Substitutions in a minibinder against a bacterial repeat domain-containing protein

The starting design was a 63-residue minibinder that lay with its third strand along a strand of its target, a bacterial repeat domain-containing protein from Wenyingzhuangia.

Target sequence: MKRLLFISIFALFLTSCIKDDDDCNLNYRFDTLPVESITLPSSFELNEKYDITINYNLPNSSHNFYQLYFEHNNKERIVAVISYVNEDVSATGPVINKDYTFKLTAAQEDEYIFKIWKGKDENDDDIYETFTVPVIDSSQN

Starting binder sequence: SNYLLEIEGPATLFVVELKDGSIRVYIQAGDILARVHVNDEELKEIEEIFKKKGEEIIYIKLQ

Computed backbone of the complex, before any changes:
Amino acid sequence: MKRLLFISIFALFLTSCIKDDDDCNLNYRFDTLPVESITLPSSFELNEKYDITINYNLPNSSHNFYQLYFEHNNKERIVAVISYVNEDVSATGPVINKDYTFKLTAAQEDEYIFKIWKGKDENDDDIYETFTVPVIDSSQN
Amino acid sequence: SNYLLEIEGPATLFVVELKDGSIRVYIQAGDILARVHVNDEELKEIEEIFKKKGEEIIYIKLQ
């Protein structure tokens, strides 16, 4: 289910590329890459800004970073990496380890529940690693 | 609602109707695509915020 969701949404982004109509590579596919780790503070201060770094692997030279996927559901934040795969490039070369840093304003009260996507198990069910980060509201002092 | 406060920068709202008639809401800002779980009232609030800021809203119906 979630794999099909990622695929169907990528039509939105192909529309933007087709709109420019220059250097679009129609021999693409999109893939979801696991997040190896996430660096989080021990707590957030409410409404403060933070740099959040995730680490991921490009499995071979045909993969390129395309997009960070976030899913916001109440206190939960699912994180995954979307790559685009150029079918005209050999799927060779070493694994390339990458960091991606984004800014987050801690606007959720009480806590964040981060769930980094680790891939799928043998039953095709999603695997997550979960981190809970409390949110402190010092403005109540 | 706090859904817009977490992501900085110019954004595009995507309102996507799936084949079964259900609605999914996404916000794209730079390299981030965020799916946001919202009810109808929250969606109307988001739409008004995007309209007031002059930021793009895209409606898509999947077949």

Binder residues Asp31, Leu33, Arg35 and His37 formed backbone hydrogen bonds with target Leu68, Phe70 and His72. The binder's N-terminal loop reached target Thr105 and Ala107, and its Glu6 and Glu8 formed salt bridges with target Arg77 and Lys49, respectively. Elsewhere, the binder's sheet met a hydrophobic helix near the target's N terminus. All structures and changes in binding described here were computed, and none was checked by experiment. Each mutant was built from, and compared with, the best design up to that point, called the incumbent.

The first mutant had glutamate in place of Asp31, which rested against target Phe65 and Tyr100, hydrogen-bonded to the latter and paired its backbone with target Leu68. Computed binding was essentially unchanged, and the starting design stayed. Glutamate reproduced all these contacts, suggesting that the site could accommodate either length of acidic side chain.

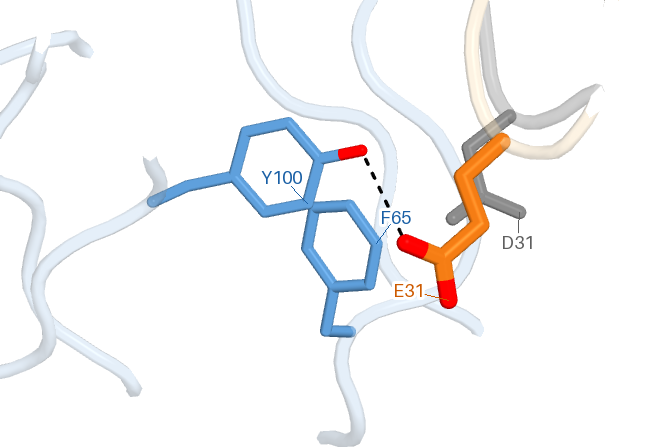
Glutamate in place of Asp31 beside target Phe65 and Tyr100, with the old side chain gray, the new one orange and target residues blue. The close-ups each come from a single predicted structure, whose polar contacts are dashed; the text counts only contacts that most of the models share.

The next mutant combined phenylalanine in place of Gln28 with serine in place of His37. Gln28 had contacted target Phe13, while His37 lay against target Glu71 and Asn73 and hydrogen-bonded to Glu71. The result was a large predicted loss. Phe28 only grazed target Gln67, and Ser37 kept just the backbone bond to target His72. Binder Asp31 also lost its bond to target Tyr100. Serine was probably too short to replace histidine, although either substitution could have been responsible.

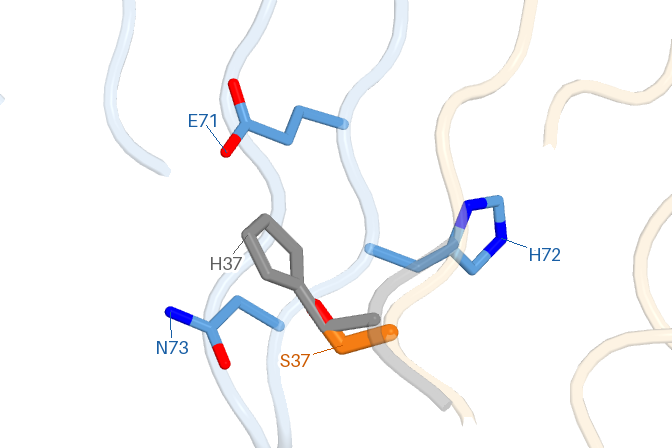
Serine in place of His37, with target Glu71, His72 and Asn73.

Lysine in place of Arg24, which touched Leu5 of the target, was then paired with glycine in place of Asp31, the neighbor of target Phe65 and Tyr100. Computed binding went down. Lys24 met target Phe6 instead, and Gly31 retained only the backbone bond to target Leu68. Removing the side chain that engaged both aromatic rings was a plausible cause, though it was not tested separately.

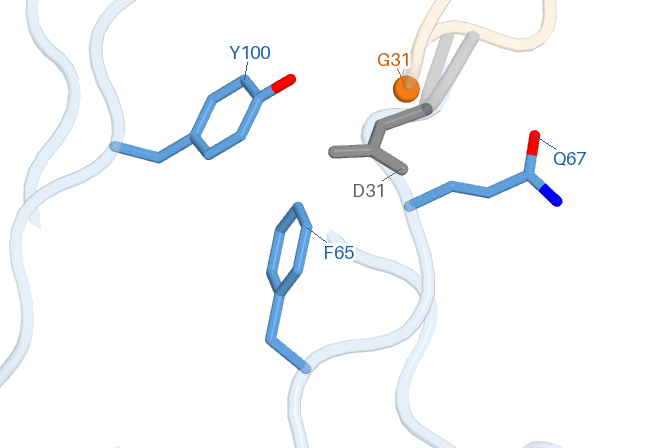
Glycine in place of Asp31, with target Phe65, Gln67 and Tyr100.

Another mutant carried serine in place of Ala29, which had no stable contact with the target, and glutamate in place of Asp31, beside target Phe65 and Tyr100. This brought a large predicted gain, and the mutant became the incumbent. Glu31 preserved the aspartate's contacts, and Ser29 stayed clear of the target. Binder Ile7 now reached target Phe102, while binder Arg24 left the target's Leu5. Since glutamate alone had been neutral, the gain appeared to need Ser29, by itself or together with Glu31. Serine may have influenced the adjoining loop, but no direct contact explained its effect.

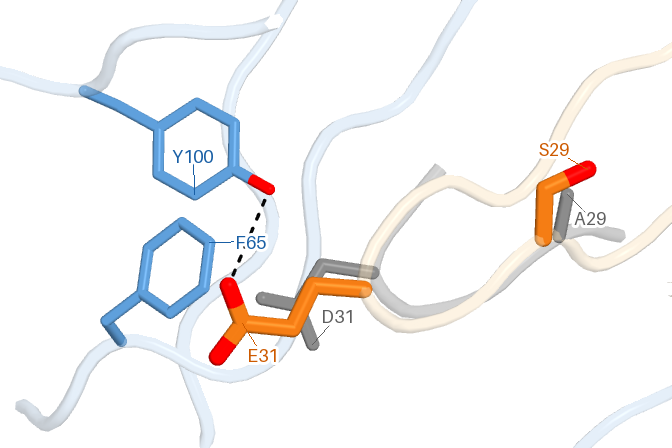
Serine in place of Ala29 and glutamate in place of Asp31, with target Phe65 and Tyr100.

On this background, proline was put in place of binder Leu5, which leaned on target Ala107. Computed binding fell sharply. Pro5 merely brushed target His72. Binder Asn2 gained a hydrogen bond involving that histidine, but binder Glu6 lost one, and binder Tyr3 no longer rested against target Phe70 and His72. Proline restricts backbone rotation and probably distorted the loop that presented these residues.

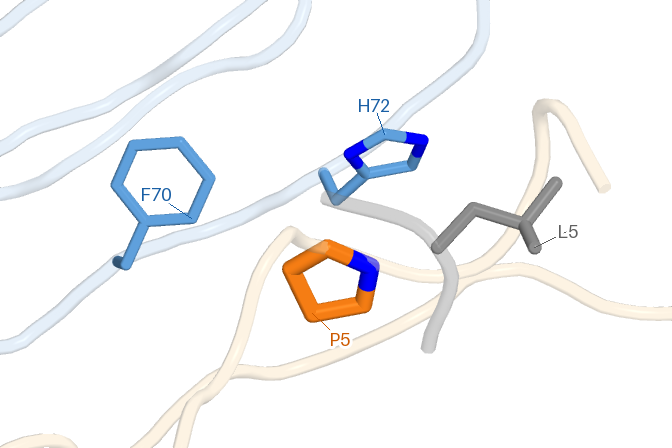
Proline in place of Leu5 near target Phe70 and His72, with the old binder superimposed on the new pose.

Valine was tried in place of Tyr3, which in the incumbent lay against target Phe70 and His72 and made a backbone hydrogen bond with the latter. A predicted loss followed. Val3 still touched His72 but lacked the bond and the Phe70 contact, and binder Ile7 parted from target Phe102. A small branched side chain apparently could not span the two rings as tyrosine had.

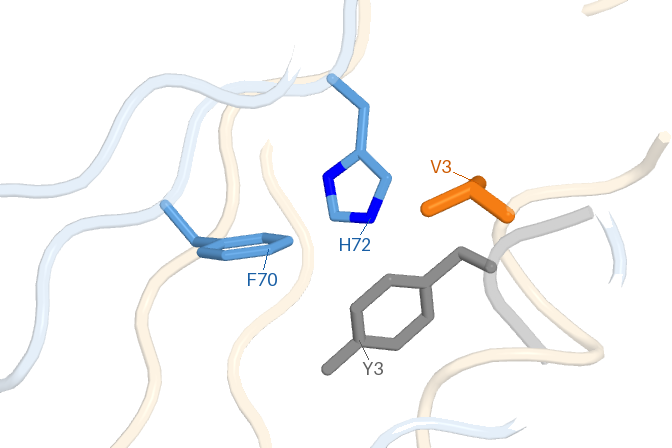
Valine in place of Tyr3, with target Phe70 and His72.

The following mutant had histidine in place of Tyr3, beside target Phe70 and His72, and tyrosine in place of His37, beside target Glu71 and Asn73. Here computed binding declined. Tyr37 kept every interaction of the original histidine, whereas His3 made only a glancing contact with target His72. The binder's N-terminal loop also lost contacts with target Phe102, Leu104 and Ala107, though Glu8 settled against target Lys49 and Lys103. This pattern suggested that the smaller ring at position 3 was the likelier cause.

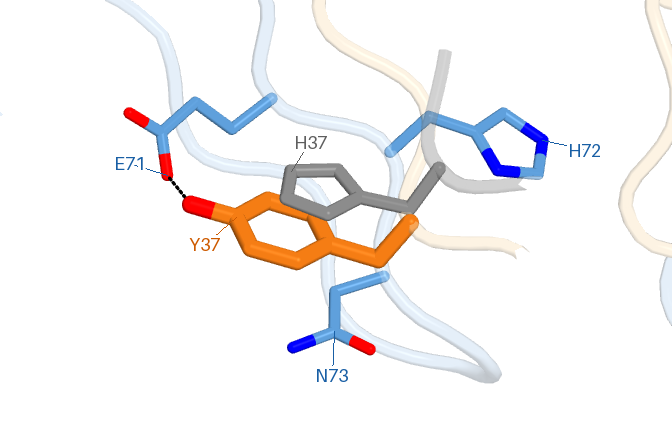
Tyrosine in place of His37, with target Glu71, His72 and Asn73.

Valine in place of Tyr3, next to target Phe70 and His72, was then combined with asparagine in place of Glu31, the hydrogen-bond partner of target Tyr100. The predicted loss was large, exceeding that of valine alone. Val3 behaved as before, and Asn31 remained against target Phe65 and Tyr100 but without the hydrogen bond. The extra penalty pointed to asparagine, whose neutral amide may have been a poorer acceptor for the tyrosine hydroxyl than the carboxylate of aspartate or glutamate.

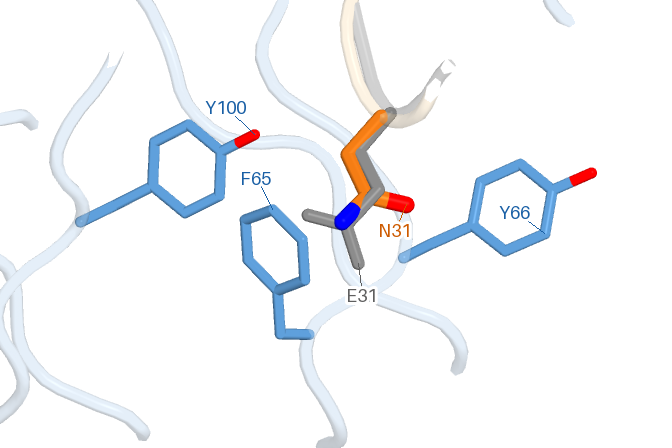
Asparagine in place of Glu31, with target Phe65, Tyr66 and Tyr100.

Methionine in place of Val16 and glutamate in place of Arg24 altered positions that had no lasting target contact in the incumbent. Computed binding held about level, and neither substitution was adopted. Binder Leu33 picked up a contact with target Ser8, but the new side chains stayed unengaged, which probably explained why even a charge reversal was tolerated.

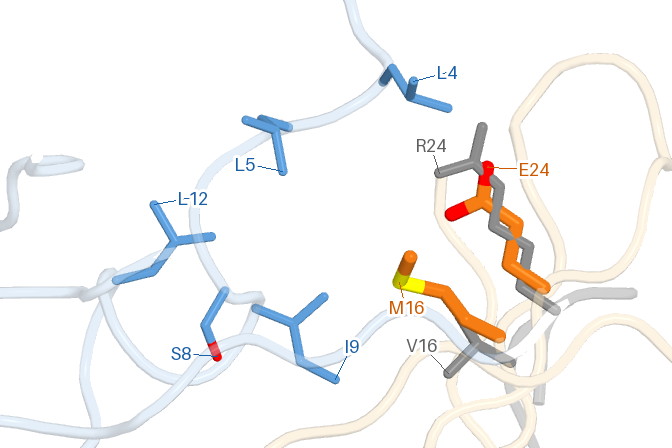
Methionine in place of Val16 and glutamate in place of Arg24, with target Leu4, Leu5, Ser8, Ile9 and Leu12.

A further mutant had threonine in place of Glu8, which formed the salt bridge with target Lys49, and valine in place of Phe14, which lightly touched target Phe13. Together they drove computed binding far down. Thr8 only skimmed target Thr105, and Val14 made no consistent contact. The binder also lost its Glu6 bond to target His72 and its Ile7 contact with target Phe102. Breaking the charge pair may have loosened the loop, but a contribution from the smaller residue at position 14 could not be excluded.

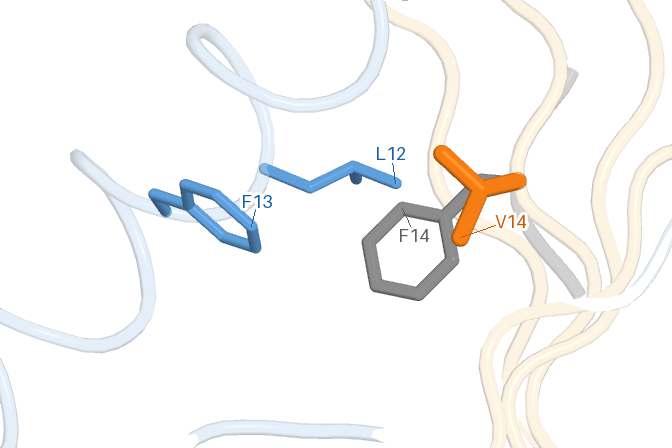
Valine in place of Phe14, with target Leu12 and Phe13.

Lysine was next put in place of Glu56, a loop residue away from the target. No appreciable gain or loss was predicted, so the incumbent remained. Lys56 was likewise out of contact, and its charge presumably mattered little at that distance.

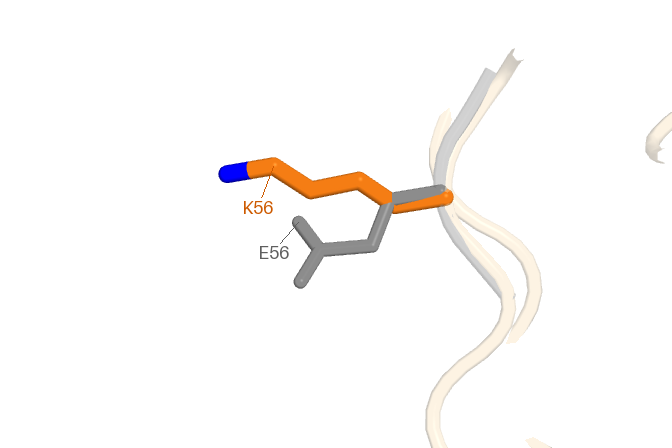
Lysine in place of Glu56, with no target residue near enough to be shown.

Aspartate in place of Pro10 changed another loop position without a regular partner on the target. Computed binding scarcely moved, and proline was retained. Asp10 found no partner either, and the loop evidently did not depend on proline's rigidity here.

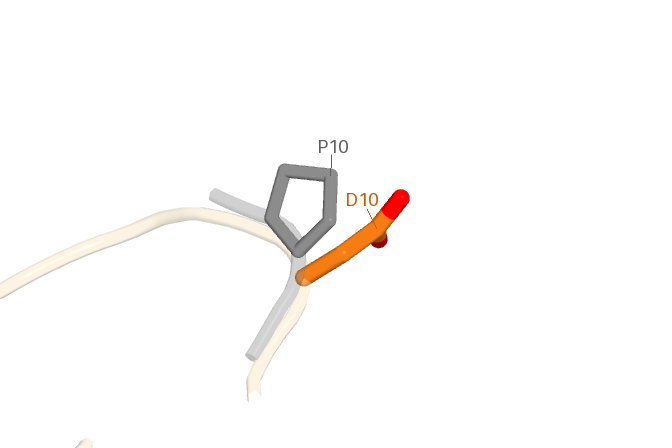
Aspartate in place of Pro10, with no target residue close enough to appear.

Serine was then tested in place of Glu6. This glutamate formed the salt bridge with target Arg77, hydrogen-bonded to target His72 and Tyr112, lay against target Leu104 and paired its backbone with target Thr105. The mutant showed a large predicted loss. Ser6 made only faint contacts with target Lys103, Leu104 and Thr105. Binder Tyr3 came away from target Phe70, and binder Ile7 and Ile32 from target Phe102. Lacking glutamate's reach and charge, serine seemed unable to anchor the loop.

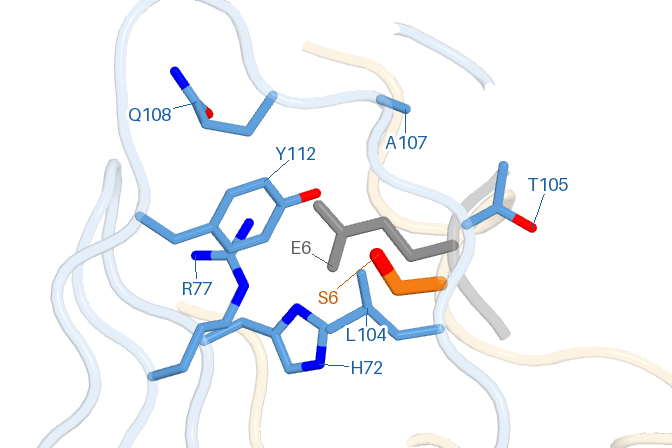
Serine in place of Glu6, with target residues including His72, Arg77, Leu104, Thr105 and Tyr112.

The next substitution was glutamine in place of binder Leu5, the residue resting on target Ala107. Computed binding went up, and this mutant became the incumbent. Gln5 itself touched target Thr105 and Ala107 only lightly, but binder Asn2 gained hydrogen bonds to target His72 and Arg77. The benefit was probably indirect: a flexible polar residue may have let the loop settle more favorably than either leucine or proline allowed.

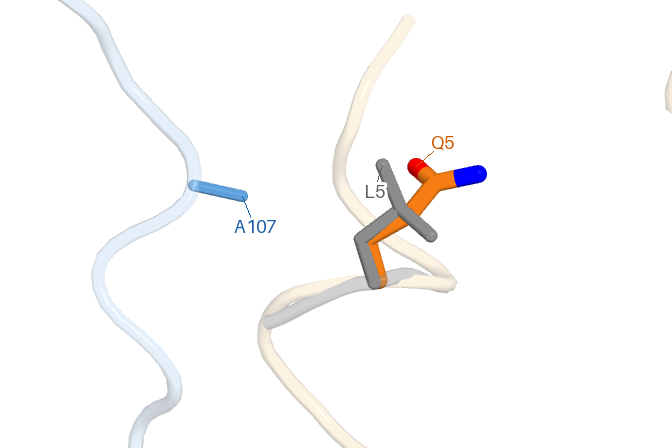
Glutamine in place of Leu5, with target Ala107.

Histidine in place of Gln5, lightly touching target Thr105 and Ala107, was then joined by tryptophan in place of Glu6, the partner of target Arg77 and Tyr112. Computed binding dropped steeply. His5 lay against Thr105 and Ala107 and formed a backbone bond with Thr105, but Trp6 only brushed target Lys103 and Leu104. Binder Asn2 lost its newly gained bonds, and binder Tyr3 left target Phe70. Given the serine result, removal of Glu6 was the likely cause, with bulk apparently no substitute for its carboxylate.

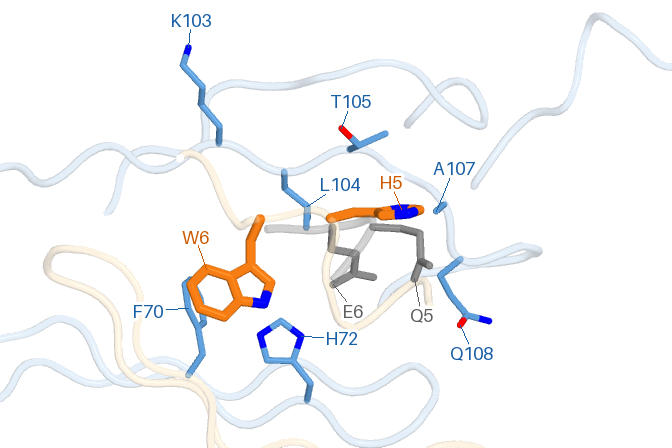
Histidine in place of Gln5 and tryptophan in place of Glu6, with target residues including Phe70, His72, Lys103, Leu104, Thr105 and Ala107.

Tyrosine was tried in place of Leu33, which contacted target Phe10, Phe13 and Gln67 and paired its backbone with target Leu68 and Phe70. Predicted binding stayed much the same, and leucine was kept. Tyr33 preserved the backbone bonds and the Gln67 contact while trading the phenylalanines for target Leu12. One hydrophobic contact apparently compensated for another.

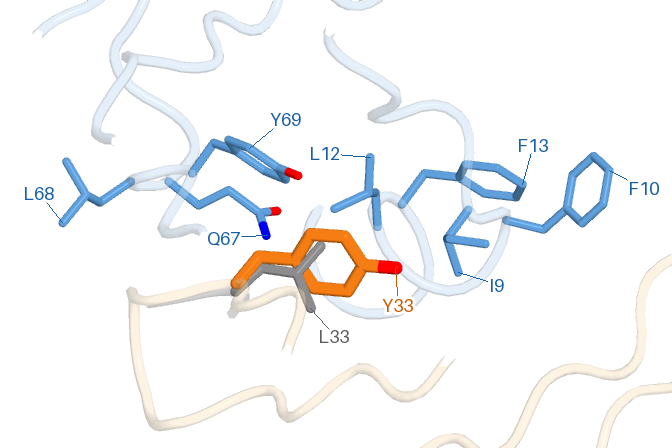
Tyrosine in place of Leu33, with target residues including Phe10, Leu12, Phe13 and Gln67.

The best design overall thus carried glutamine in place of Leu5, serine in place of Ala29 and glutamate in place of Asp31. Its modeled interface was a confident one, and it showed a large predicted gain over the starting design.

Final binder sequence: SNYLQEIEGPATLFVVELKDGSIRVYIQSGEILARVHVNDEELKEIEEIFKKKGEEIIYIKLQ

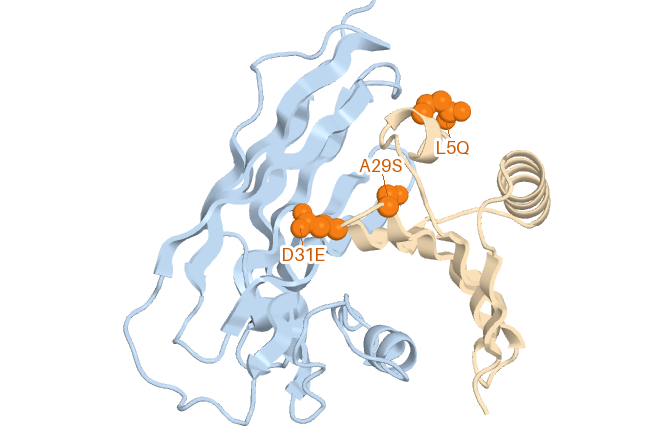
The final complex, with the target pale blue, the binder pale orange and the side chains that differ from the start as orange spheres.

The predictions favored a binder that paired its backbone with target Leu68, Phe70 and His72, with an acidic residue at position 31 for target Tyr100. Along that strand, leucine or tyrosine served at position 33, and histidine at position 37 engaged target Glu71 and Asn73, contacts that tyrosine could also make. In the N-terminal loop, the models favored Glu6 for target Arg77 and Tyr112, Tyr3 across target Phe70 and His72, and glutamine at position 5, with Asn2 free to form hydrogen bonds. Ser29 was preferred alongside Glu31, and, less certainly, Glu8 opposite target Lys49. Positions 10, 16, 24 and 56 tolerated the changes tried on that background. The substitutions to avoid, by these predictions, were proline at position 5, smaller side chains at position 3, and those that removed the carboxylate at position 6 or 31.